# Recognition of BetI by a nanobody

The nanobody covers a largely helical surface of BetI, an HTH-type transcriptional regulator from Roseibium. A helix near the C-terminus offers acidic and small side chains, flanked by a hydrophobic patch and the start of another helix bearing both charges.

Target sequence: MPKIGMEAERRRSLISATVDAIHECGYCDITMAQIARRAGVSGGLVHHYFGSKDQLLAATMRHLLKDLGDGIRERLSAAETPRERISAIIKGNFGGGQFQPAVIAAWLAFYVQSRTTQSNARLLQIYSARLTSNLTYNLRHFLKQNDASRVAEGIASMIDGVWIRQALRGKKVNRDDAVAMVEDYVDAQISHLTSTPPSALEQDKRSK

Starting nanobody: EVQLVESGGGLVQAGGSLRLSCVASGIGAGLKLMAWYRQPPGNERDWVATIFRETGNYADSVKGRFTVSRDNAKNTLYLQMNSLEPEDTATYYCWDIRRYIWGQGTLVTVSS

Co-folded model of the target and the binder:
Amino acid sequence: MPKIGMEAERRRSLISATVDAIHECGYCDITMAQIARRAGVSGGLVHHYFGSKDQLLAATMRHLLKDLGDGIRERLSAAETPRERISAIIKGNFGGGQFQPAVIAAWLAFYVQSRTTQSNARLLQIYSARLTSNLTYNLRHFLKQNDASRVAEGIASMIDGVWIRQALRGKKVNRDDAVAMVEDYVDAQISHLTSTPPSALEQDKRSK
Amino acid sequence: EVQLVESGGGLVQAGGSLRLSCVASGIGAGLKLMAWYRQPPGNERDWVATIFRETGNYADSVKGRFTVSRDNAKNTLYLQMNSLEPEDTATYYCWDIRRYIWGQGTLVTVSS
């Protein structure tokens, strides 16, 4: 039985090979044998760790989501205010390796497969729900619950749309513009919606 | 270390006007998303106005009477208060929403 470090190393190598294979060949055309060759291991070993191509894609996406989440958590540790936490989430979604060509290809393959593979759809749903929950929690410092939820969904939608447009253009990626576009939306929504009393004022009405 | 200091409060008769100032110090990036709140005696803080870029939004109770503005060169937020009423009596606070920093307040008393 391999030691924990050796097993983790082999899993990491297979995940890296999968991302590269998707980039070079497209998800539909890759095989477990091609992934095994890129990783320098047998096809039997790939089936041992993952079982199937779809399961390997799911494991690959869990790894990419973990890397994304780690980058966001690192930025959150430096944030001192609710508004700074919202900025940390926005910046994290445009940071790290999110614009590496292989990572872009992997995300696009994952989105397509999530339409037909229930395990991939669930993984995306969990990520999306966590994102909007974190945004809503911080927005509630400025906005009533219903407004905070709607604005959180708007932020998440804008992150996805801005990311796709930057990722698929033939021009140099501009992370600062991507972040600024979403930041301006946040501030405009807070400015517009503070005309409604915050939820804290409604809670204070309960005093006897 | 950013600090907000309000000034311009005082005693004024109903129908009068005051201009409040909120001077920000220790700011490198300027004022972007700012608000005025007020706390009437014995009550909780109420929202008065918010400014983002050049657009102000106002509570219904002050629309048409109060105007929020800023001077980027002086890092100063203003609240022009006209046609003051006794119910406008409160301690007025400025708030830097992005930095989550409140000023210490300036008292406005409107006598009948």

Numbering is sequential along each chain, without an antibody scheme. All structures and outcomes here are computed predictions, and none is a laboratory measurement. Each variant is made from, and compared with, the working design, which is the best so far.

## 1. F52V

With F52V, in CDR2, predicted affinity falls sharply. The binder's Phe52 lies against Asp187, Ala188 and Ser191 of the target's acidic helix, whereas the valine variant cannot be placed reliably. A short, branched side chain probably cannot cover the same surface.

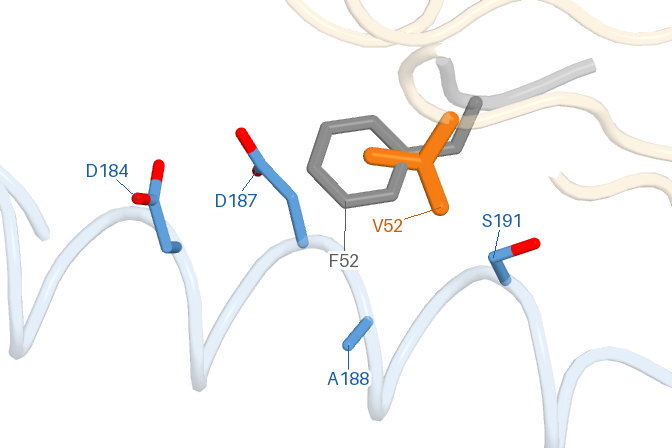
F52V beside target Asp184, Asp187, Ala188 and Ser191, with the old side chain gray, the new one orange and target residues blue. In every panel, a dashed line is a polar contact in that particular model; a bond that most other predictions lack is treated as absent in the text.

## 2. N57S

N57S, also in CDR2, ranks far lower. The binder's Asn57 forms hydrogen bonds to both the backbone and the side chain of target Ser191. With serine, no dependable binding mode emerges, perhaps because it is too short to make both bonds.

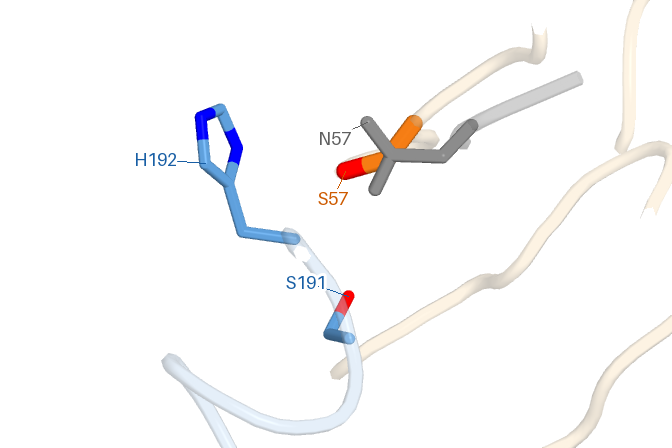
N57S near target Ser191 and His192.

## 3. I51S

The CDR2 edit I51S brings a predicted loss. The isoleucine only grazes target Ser191, and serine makes no lasting contact. Meanwhile the binder's Asn57 trades its bond to the Ser191 side chain for one to the backbone of target His192. Ile51 may therefore act indirectly, by supporting its own loop.

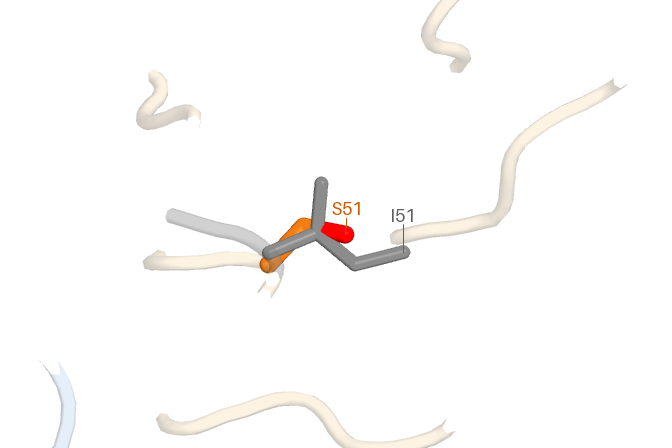
I51S, with no target residue close enough to be drawn.

## 4. Y100H

Y100H, in CDR3, is expected to give a weaker binder. The tyrosine rests on target Thr81, Pro82 and Phe142, while histidine merely brushes target Phe142 and Lys205. The binder's Asn57 also loses its bond to the target's Ser191 backbone. A smaller, more polar ring seems less suited to this mostly nonpolar patch.

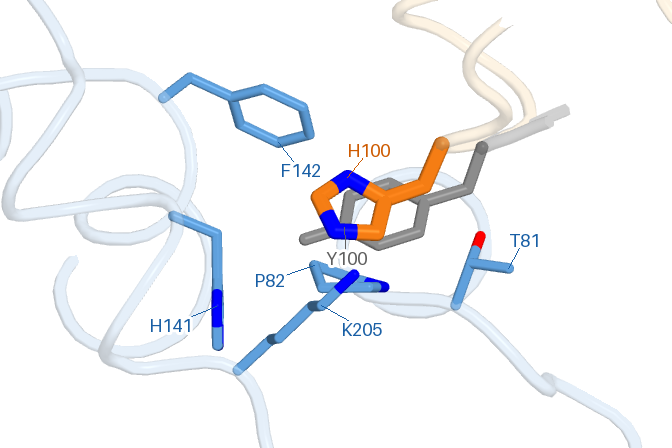
Y100H among target Thr81, Pro82, His141, Phe142 and Lys205.

## 5. R98Q

R98Q, in CDR3, leaves predicted affinity about the same and is not kept. The binder's Arg98 forms salt bridges with target Glu183 and Asp187, but also presses against the like-charged target Arg83. Glutamine gives up these contacts and bonds through its backbone to target Thr81, while binder Tyr37 gains a hydrogen bond to the target's Thr196 backbone. Relieved repulsion and new bonds may offset the lost bridges.

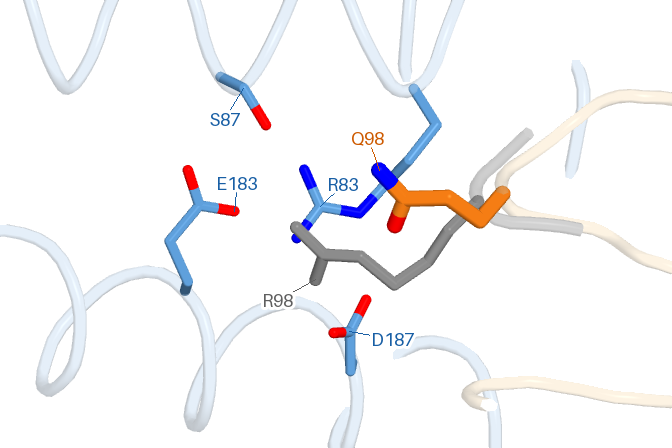
R98Q near target Arg83, Ser87, Glu183 and Asp187.

## 6. F52R

The predicted effect of F52R is negative. Arginine keeps the contacts with target Asp187, Ala188 and Ser191 and adds a salt bridge to target Asp184, so contacts alone do not explain the result. A flexible, charged chain may cost more to immobilize and desolvate than a ring.

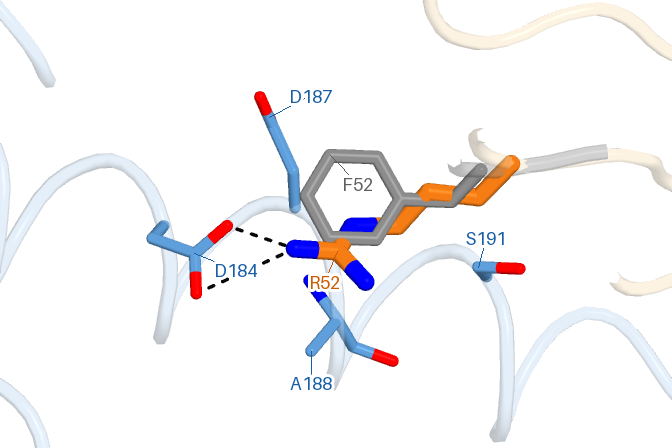
F52R facing target Asp184, Asp187, Ala188 and Ser191.

## 7. L33G and R53F

Together, L33G in CDR1 and R53F in CDR2 cause a large predicted loss. The binder's Leu33 sits against target Asp187, Ile190 and Ser191, and its Arg53 forms a salt bridge with target Asp184. The variant has no well-defined placement. Lost packing, lost charge pairing or both could be responsible.

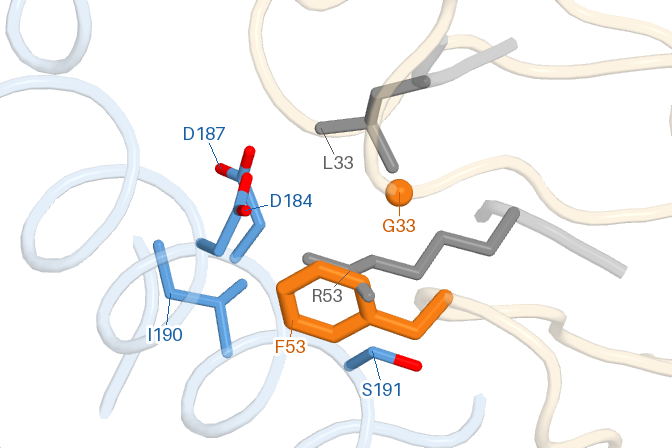
L33G and R53F with target Asp184, Asp187, Ile190 and Ser191.

## 8. F52E

F52E ranks far below the working design. The ring that covers target Asp187, Ala188 and Ser191 is gone, and the modelled complex becomes uncertain. Glutamate would bring negative charge close to target Asp184 and Asp187, which may be why it fares worse than arginine.

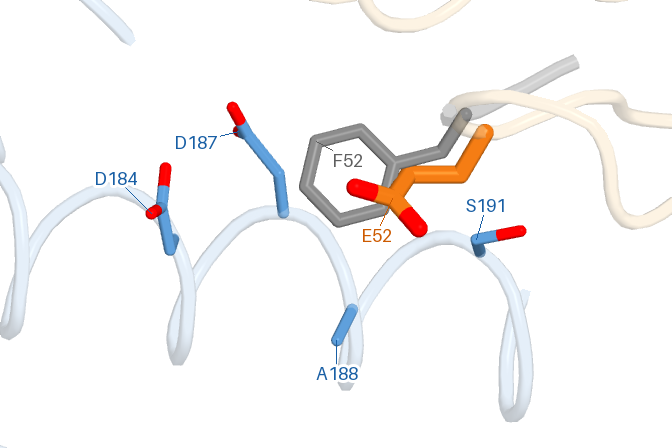
F52E beside target Asp184, Asp187, Ala188 and Ser191.

## 9. F52Y and I97L

When F52Y is paired with the CDR3 edit I97L, predicted affinity rises. The binder's Tyr52 still covers target Asp187 and Ala188, and exchanges contact with Ser191 for packing and a hydrogen bond at Asp184. Its Leu97 touches target Phe142, as isoleucine does, but no longer target Ile190. The new bond is a plausible cause, although neither edit is tested alone. Both enter the working design.

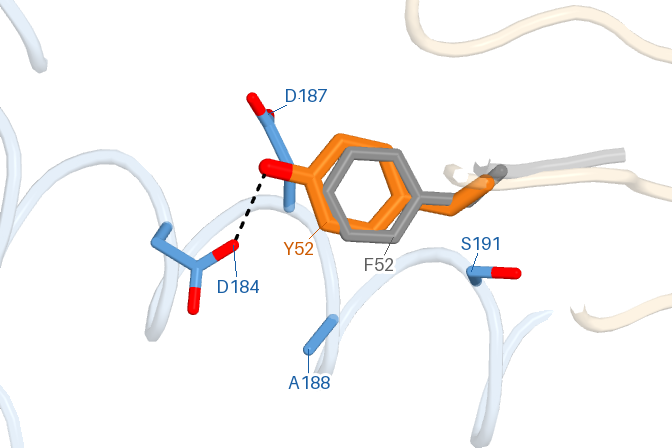
F52Y with target Asp184, Asp187, Ala188 and Ser191.

## 10. T50Q

T50Q, in CDR2, is expected to make a much weaker binder. The compact threonine fits against target Ser191, and with glutamine the prediction settles on no reliable arrangement. The longer side chain may crowd a spot that binder Leu33 and Asn57 also approach.

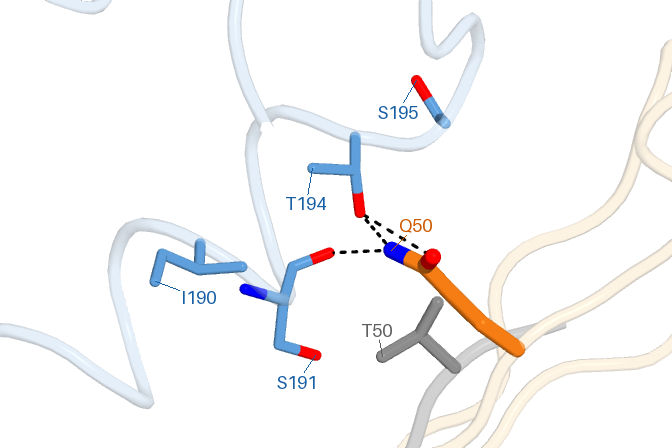
T50Q near target Ile190, Ser191, Thr194 and Ser195.

## 11. N57T and Y100F

Combining N57T with Y100F has a strongly negative predicted effect. The binder's Thr57 keeps the hydrogen bond to the backbone of target Ser191 but loses the one to its side chain. Its Phe100 retains target Thr81, Pro82 and Phe142 and adds His141 and Ala200, yet lacks the bond that tyrosine makes to the target's Leu201 backbone. Binder Trp47 also parts from target Ser195. The missing hydrogen bonds may outweigh the added packing, but the two edits cannot be separated.

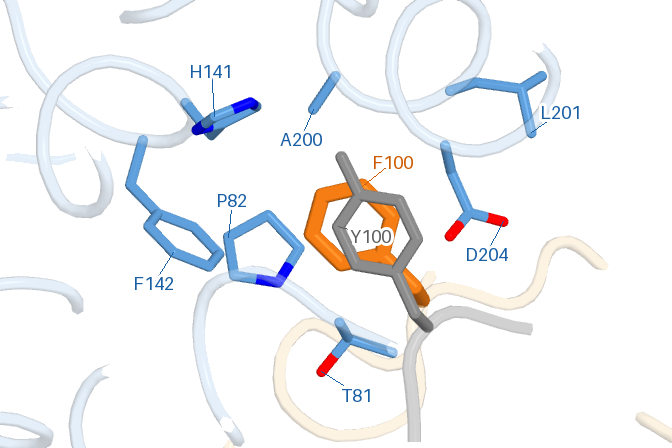
Y100F among target Thr81, Pro82, His141, Phe142, Ala200 and Leu201.

## 12. L33M and Y52V

With L33M and Y52V, predicted affinity falls steeply. In the working design, the leucine and tyrosine together cover the target helix from Asp184 to Ser191, whereas the variant cannot be positioned with confidence. Valine's effect in variant 1 suggests that losing the ring could suffice, leaving methionine's role unknown.

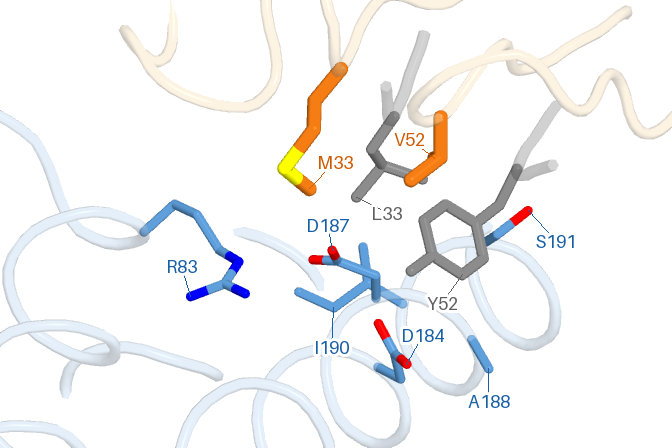
Y52V and L33M near target Arg83, Asp184, Asp187, Ala188, Ile190 and Ser191.

## 13. L97G

L97G produces a large predicted loss. Leucine packs against target Phe142, while glycine only skims that ring and target Arg83. The backbone bond from binder Arg98 to target Thr81 also disappears. Removing the side chain probably both uncovers hydrophobic surface and loosens CDR3.

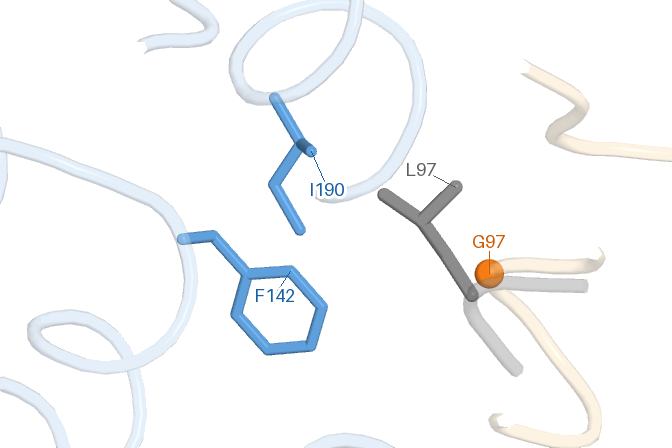
L97G beside target Phe142 and Ile190.

## 14. R98Y

R98Y ranks higher and is carried forward. Before the edit, binder Arg98 forms a salt bridge with target Glu183 but lies against the positive target Arg83. Tyrosine keeps the backbone bond to target Thr81, and makes both packing contacts and hydrogen bonds with target Arg83 and Asp187. The nanobody shifts: its Asn57 gains packing against target Ser191, while its Tyr37 and Trp47 lose target Pro198 and Ser195, respectively. Since glutamine makes little difference in the earlier background, the gain probably needs more than removal of the charge.

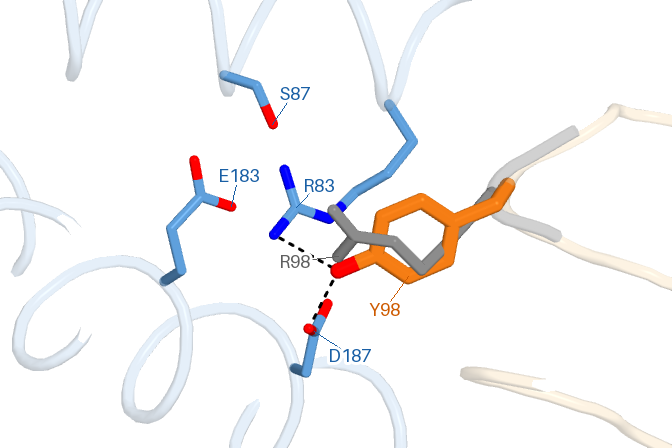
R98Y with target Arg83, Ser87, Glu183 and Asp187.

## 15. R99K

The CDR3 edit R99K yields a predicted gain and joins the working design. Arginine makes only glancing contact with target Thr81, whereas lysine forms a salt bridge with target Glu84. Binder Trp47 also regains target Ser195. The charge is unchanged, so lysine's reach and geometry may simply suit this glutamate better.

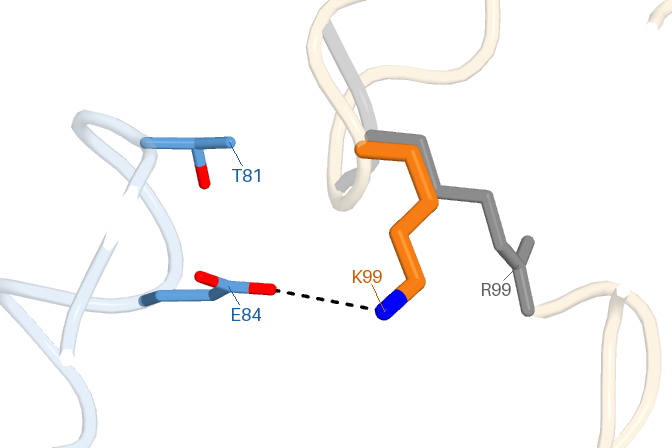
R99K near target Thr81 and Glu84.

## What BetI asks of a binder

The best design overall carries F52Y, I97L, R98Y and R99K. It ranks far higher than the start, and its interface is predicted with confidence.

Final nanobody: EVQLVESGGGLVQAGGSLRLSCVASGIGAGLKLMAWYRQPPGNERDWVATIYRETGNYADSVKGRFTVSRDNAKNTLYLQMNSLEPEDTATYYCWDLYKYIWGQGTLVTVSS

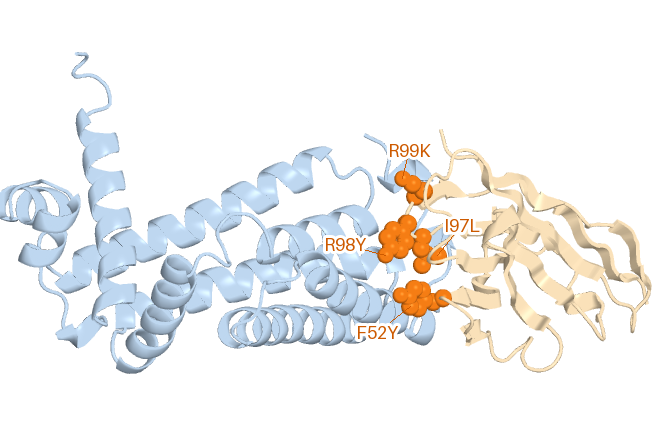
The final complex, with the target pale blue, the binder pale orange and side chains that differ from the start as orange spheres.

Along the target's acidic helix, the predictions favor an aromatic ring at binder position 52, where tyrosine can also bond to target Asp184. Around target Ser191, they favor the binder's compact Thr50 and doubly hydrogen-bonded Asn57, with Ile51 apparently supporting the loop. Binder Leu33 and Arg53 supply packing and a salt bridge, though neither is tested alone.

In CDR3, they favor an aliphatic residue at 97 and tyrosine at 100 against target Phe142, tyrosine at 98 between target Arg83 and the acidic helix, and lysine at 99 toward target Glu84.

They disfavor short or charged side chains at binder position 52, especially valine and glutamate, as well as glutamine at 50, serine at 51 or 57, glycine at 97 and histidine at 100.